Student: The target is the flagellar protein FliT from a Clostridiaceae bacterium: MDIDTITKKVEELFALTKKISDSLDEEETDIDGIETLVANRQAIIDEFVVHNVKFDTSLQEELKKIYEMDKENERKIKLILELYAKSVRNAANAKKQISYYPKATNQEGLFIDEKS

The starting binder is a nanobody: QVQLQESGGGLVQAGGSLRLSCVASGRTSGLNFHVWFRQAPGKERKFVAAIRDEDDAFAESVKGRFTISRDNAKNTVHLQMNSLKPEDTAVYYCHSLDDDTGERYWGKGTQVTVSS

This is the structural model for those sequences.
Amino acid sequence: MDIDTITKKVEELFALTKKISDSLDEEETDIDGIETLVANRQAIIDEFVVHNVKFDTSLQEELKKIYEMDKENERKIKLILELYAKSVRNAANAKKQISYYPKATNQEGLFIDEKS
Amino acid sequence: QVQLQESGGGLVQAGGSLRLSCVASGRTSGLNFHVWFRQAPGKERKFVAAIRDEDDAFAESVKGRFTISRDNAKNTVHLQMNSLKPEDTAVYYCHSLDDDTGERYWGKGTQVTVSS
């Protein structure tokens, strides 16, 4: 992949990750919308892995921001979906989508690992 | 019945700090899941932070500035708010879920106003 295409896809990955974060901050979370966003994120990550993409320092810094936001999204999803699972009628899908949510480990092969 | 009482709100300058407390009273034995929401005028309530056992999660807009903790002996949850911004101005609500009954409880809210 060329650098311009890689840069655009990193920007797209950030935007998708931010949309998930914002959706999780709503009082009522759109679970089906999050599933779509997660699938779109995974498609980009898979493309980077398949092409064994190398990231320069600027892109590595951006990917680290995306990784940290996604780790927080994962924590929010676990807690918020547990909150909804006890009382929300549409919660039948909530437990399934928690196990489907791509773990931050899918991104770890893309990033320089943190020391501590 | 359970009653939730928030305290610690007020007026503070941008860059300042506040510590909110939520004290639960009544039949509190099943209250293990605690959430802070906030509501700006004319807006829907939005998630701020949650804690269950030792797991916590934060809205992206407050991550790194706010922390959440609980004192189980006193049935109290704290929200430490640092580096406050005018956009943090809202009524802050404590929300708790009883794991045993599935009942949900809301406090009356405490006003936080951050001036420039």

How does it sit?

Tutor: All structures and outcomes here are computed, not measured. Numbering runs sequentially along each chain, with no antibody scheme. The binder lies against a mostly helical surface. Its framework meets target D25, E26 and E27, with a salt bridge from binder K46 to E26 and a backbone hydrogen bond from binder F47 to D25. CDR2 reaches target E72, R75, K76 and E82, while CDR1 and CDR3 gather around target L83.

Student: What does the replacement A59W do in the binder's CDR2?

Tutor: A59 only grazes target D25 and K76. Tryptophan is predicted to destabilize the complex. No reliable pose emerges, perhaps because a bulky ring fits poorly between these charged residues.

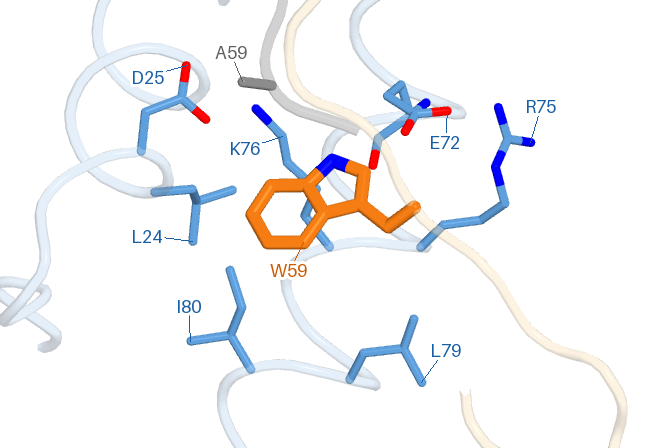
Binder A59W overlaid on the earlier pose near target D25 and K76, with the old side chain gray, the new one orange and target residues blue. Each close-up shows one of several predicted models, with close polar atoms joined by dashes; a bond that most other predictions lack is treated as absent in the text.

Student: And D99F, in CDR3?

Tutor: The backbone of D99 hydrogen-bonds to target K86. This replacement is also predicted to destabilize the complex. Its placement is uncertain, but an acid may suit the neighboring lysine better than a ring does.

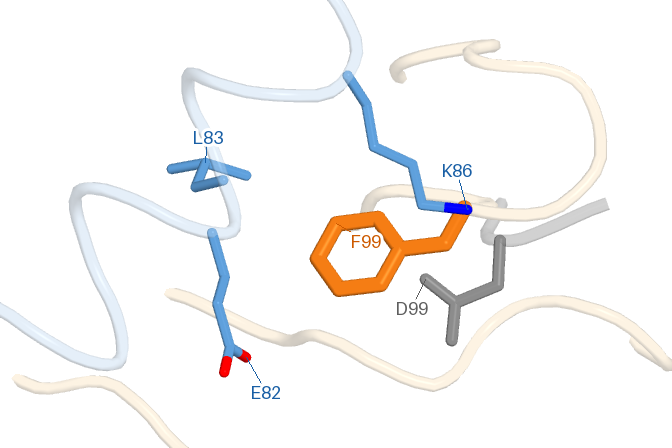
Binder D99F overlaid on the earlier pose near target L83 and K86.

Student: What about A57Q, in CDR2?

Tutor: A57 rests against target R75 and K76. The prediction is a less stable complex. No convincing pose appears; there may be room for little more than a methyl group.

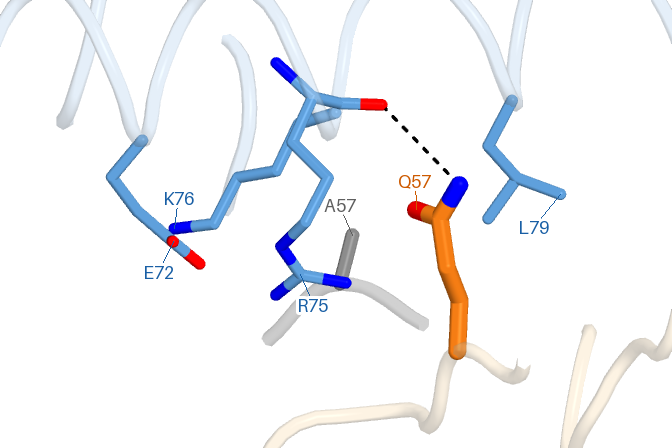
Binder A57Q near target R75 and K76.

Student: How do D56F and A59K fare together?

Tutor: Both are in CDR2, where D56 brushes target R75 and L79, and A59 brushes D25 and K76. The pair is predicted to stabilize the complex and becomes the baseline. F56 stays peripheral, while K59 lies against target D25 and forms a salt bridge with it. That is a plausible reason, though the step doesn't separate the two replacements.

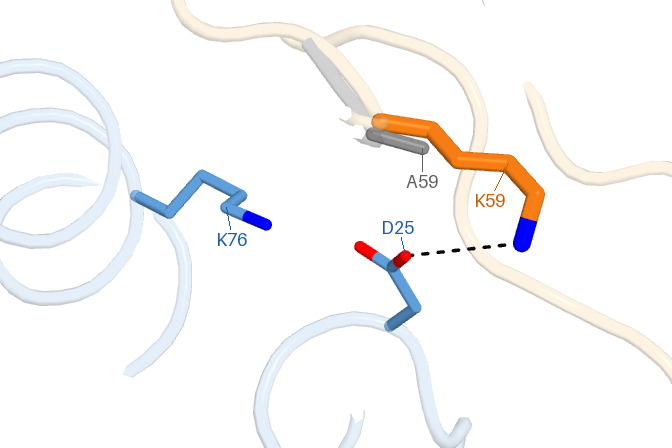
Binder A59K near target D25 and K76.

Student: What happens with R104K, in CDR3?

Tutor: In this baseline, R104 makes only glancing contact with target Y84 and S87. Lysine is predicted to stabilize the complex greatly and is carried forward. It settles against target L83, suggesting that its slimmer chain fits this hydrophobic spot better while keeping the charge.

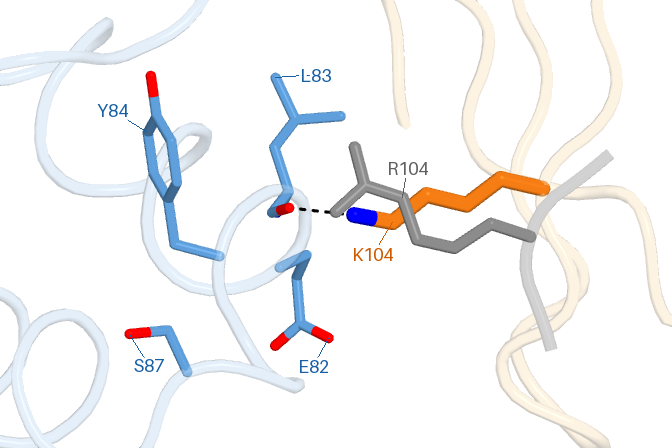
Binder R104K near target L83, Y84 and S87.

Student: And F58I, in CDR2?

Tutor: F58 hydrogen-bonds to target E72 through its backbone. A large destabilization is predicted, with no dependable pose. Isoleucine has the same backbone atoms, so the ring may matter for holding them in position.

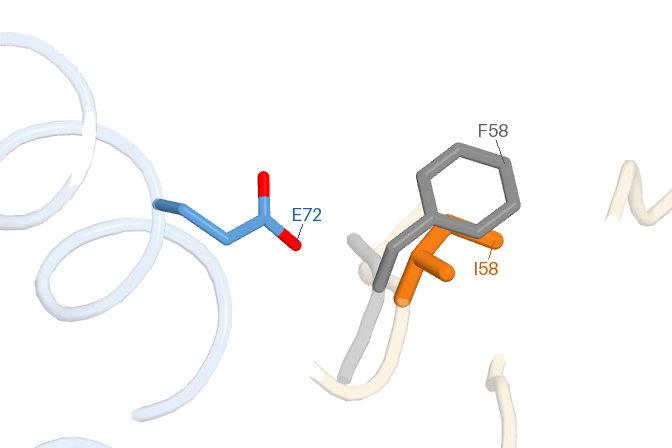
Binder F58I near target E72.

Student: What about F58N with L97I?

Tutor: F58 has that bond to target E72, while L97, in CDR3, has no consistent target contact in this baseline. Together they are predicted to destabilize the complex severely. The pose is unresolved; losing the ring could explain it, but L97I may contribute.

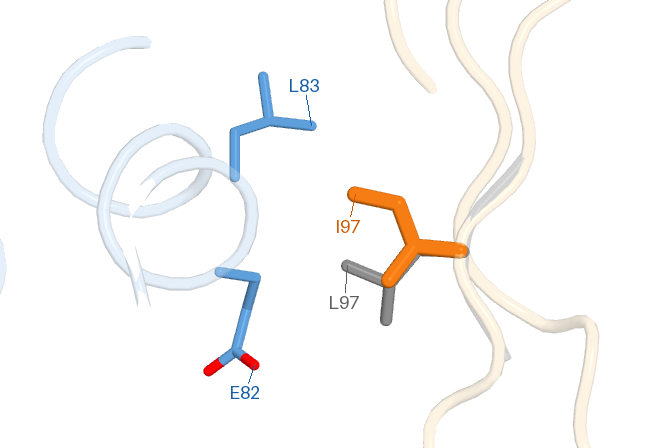
Binder L97I overlaid on the earlier pose near target E82 and L83.

Student: How does K59Y fare?

Tutor: K59 supplies the salt bridge to target D25. With tyrosine, predicted stability falls sharply. No trustworthy pose remains, consistent with a need for the charge pair or a poor fit for rings.

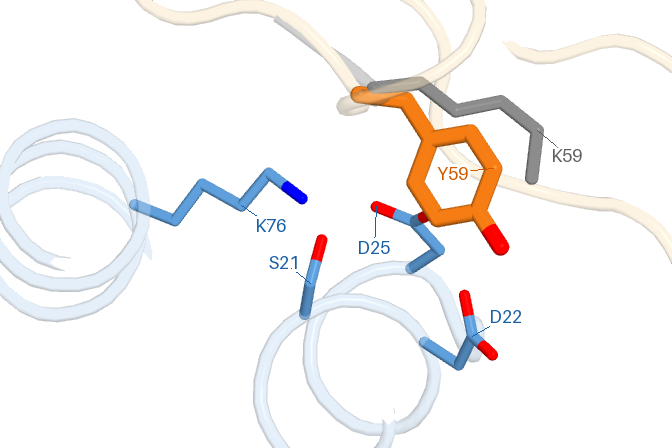
Binder K59Y overlaid on the earlier pose near target D25 and K76.

Student: And L97N?

Tutor: L97 makes no lasting contact with the target. Asparagine is predicted to destabilize the complex strongly, although it gains a hydrogen bond to the backbone of target E82. The contacts don't explain this; leucine may support the binder's own loop.

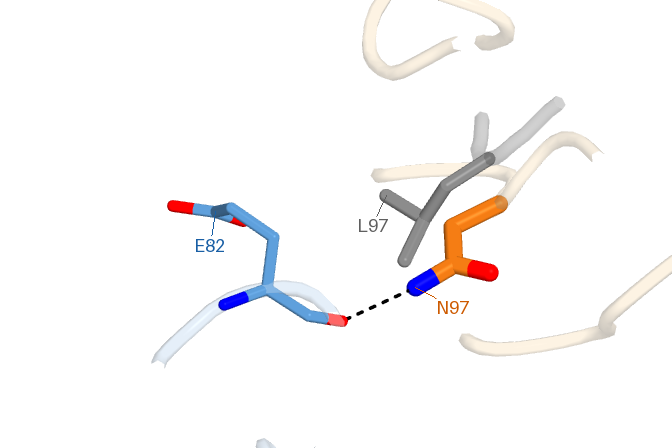
Binder L97N near target E82.

Student: What does F33G do, in CDR1?

Tutor: F33 lies against target L79, E82 and L83. Removing its side chain is predicted to destabilize the complex. G33 hardly reaches L83. Binder H95 and L97 gain contacts with target Y84, but binder R52 loses its salt bridge to target E82, and binder D55 approaches that like charge. Glycine probably leaves a gap and lets the interface shift.

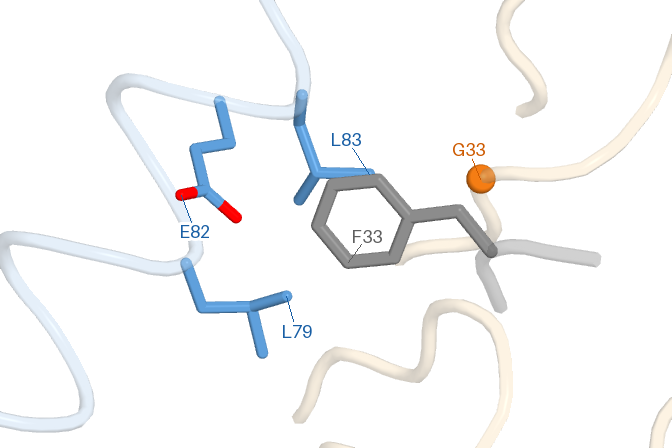
Binder F33G near target L79, E82 and L83.

Student: What about F58T?

Tutor: The baseline has F58's backbone bond to target E72. Threonine gives a far less stable predicted complex and no clear pose. Both polar and nonpolar branched residues fare badly here, again suggesting a role for the ring.

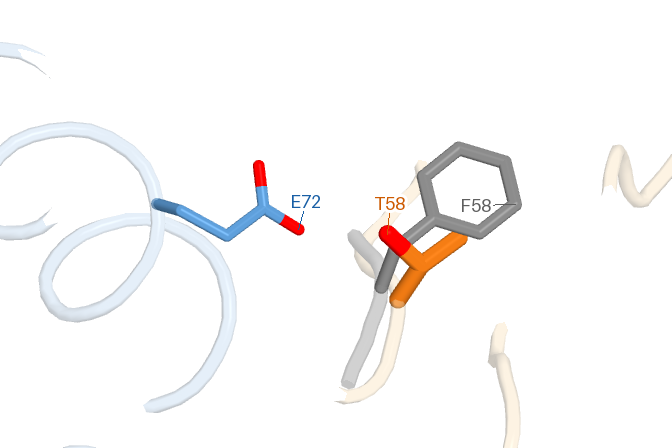
Binder F58T near target E72.

Student: And F33Y with K59Y?

Tutor: F33 contacts target L79, E82 and L83, and K59 pairs with target D25. The combination is predicted to destabilize the complex heavily, leaving the pose uncertain. K59Y does that alone, so this says little about F33Y.

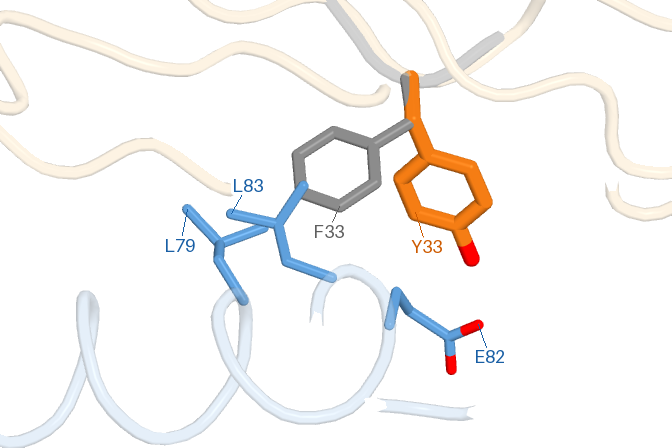
Binder F33Y overlaid on the earlier pose near target L79, E82 and L83.

Student: How do R52Y and F56L fare, both in CDR2?

Tutor: R52 presses against target E82 in a salt bridge, while F56 skims R75 and L79. Destabilization is predicted. Y52 contacts target L79 and E82, binder A57 gains contact with L79, and L56 remains marginal. The added packing may not repay the lost charge pair, though neither replacement is isolated.

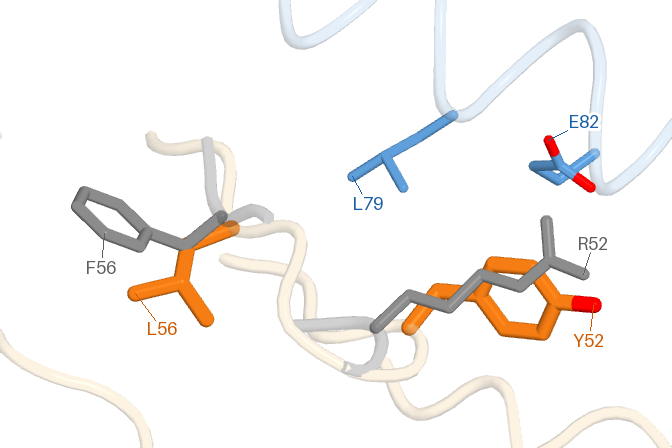
Binder R52Y and F56L near target L79 and E82.

Student: What happens with A57L?

Tutor: A57 sits against target R75 and K76. Leucine is predicted to destabilize the complex substantially, and no credible pose results. Since glutamine also loses ground, size seems the likelier problem than polarity.

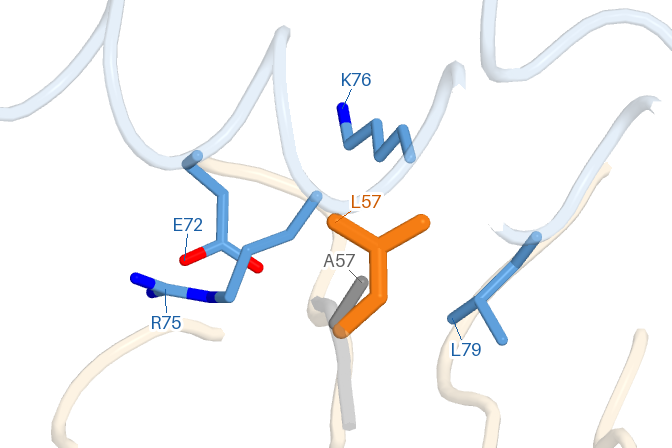
Binder A57L overlaid on the earlier pose near target R75 and K76.

Student: And F56S with F58Y?

Tutor: F56 lightly touches target R75 and L79, and F58's backbone bonds to E72. The complex is predicted to be less stable. S56 stays peripheral and Y58 keeps the bond, but binder E60 loses contact with target M69, and binder K63 loses a hydrogen bond to the backbone of target E68. The loss is milder than with the nonaromatic residues at 58, which fits a preference for a ring, but either replacement could cause it.

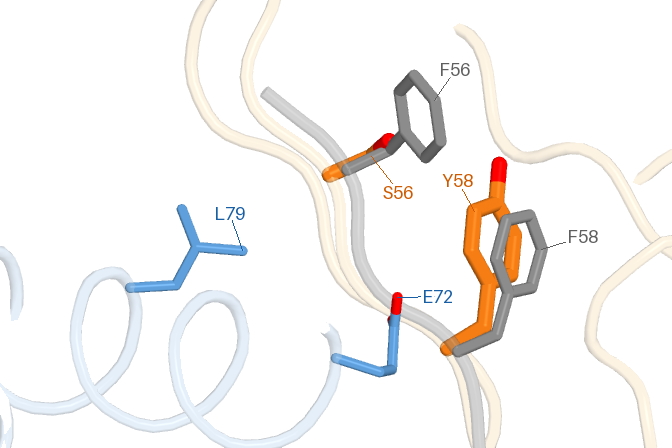
Binder F58Y and F56S near target E72 and L79.

Student: What about K59W?

Tutor: K59 packs and pairs with target D25. A major destabilization is predicted for tryptophan, without a settled pose. Like tyrosine, it removes the charge and adds bulk, and both probably hurt.

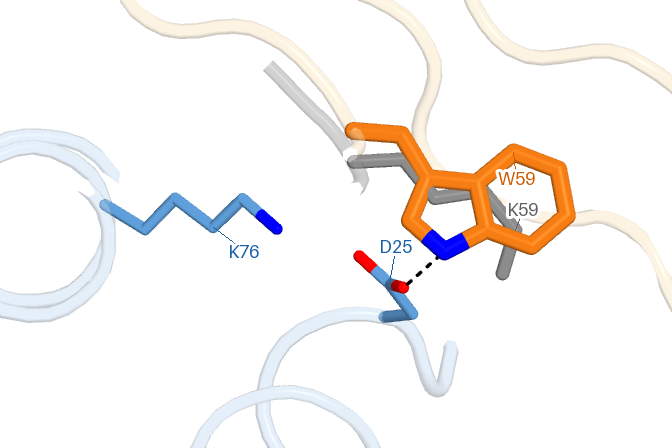
Binder K59W near target D25 and K76.

Student: And F33L?

Tutor: F33 rests on target L79, E82 and L83. Leucine is predicted to stabilize the complex and joins the baseline. L33 only grazes target L79, I80 and L83, but binder V35 and F37 now pack against L83, and binder F47 against I80. Binder R52 loses its packing on target E82, and the E60 and K63 contacts with target M69 and E68 go too. A smaller hydrophobic side chain may let its neighbors close in, whereas glycine removes too much.

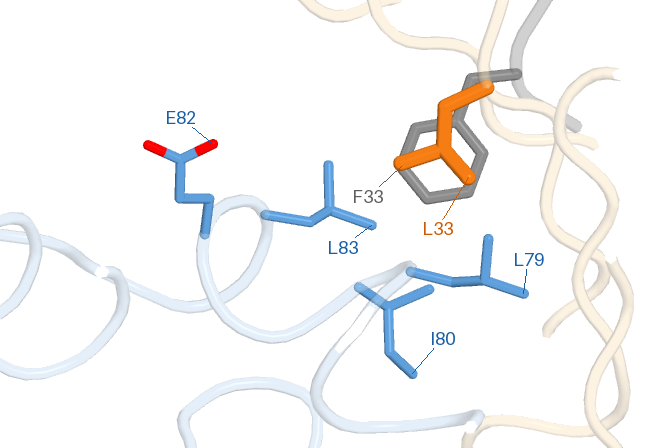
Binder F33L near target L79, I80, E82 and L83.

Student: Which design is best overall?

Tutor: The one carrying F33L, D56F, A59K and R104K. It is predicted to form a much more stable complex than the start, with moderate confidence in the interface.

Its sequence is: QVQLQESGGGLVQAGGSLRLSCVASGRTSGLNLHVWFRQAPGKERKFVAAIRDEDFAFKESVKGRFTISRDNAKNTVHLQMNSLKPEDTAVYYCHSLDDDTGEKYWGKGTQVTVSS

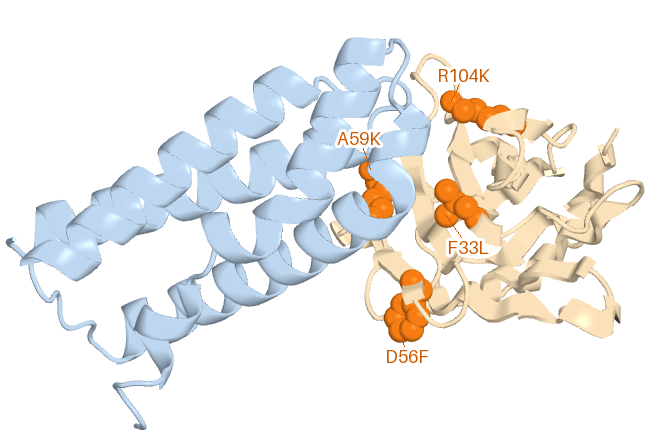
The whole final complex, with the target pale blue, the binder pale orange and side chains that differ from the start as orange spheres.

Student: So what does this target want from a binder?

Tutor: The predictions favor positive charges facing its acidic stretch: binder K59, K46 and R45 pair with target D25, E26 and E27 respectively, and binder K63 pairs with target E72. They also favor close packing around target I80, L83 and Y84, supplied by binder V35, F37, F47, H95 and K104, with a medium-sized hydrophobic residue at 33.

On the binder, they favor a small alanine at 57 against target R75 and K76, and phenylalanine at 58, whose backbone bonds to target E72. L97 and D99 appear worth keeping, as does R52 less certainly, while the role of 56 is unresolved. They disfavor rings at 59, larger side chains at 57, nonaromatic residues at 58, glycine at 33 and asparagine at 97.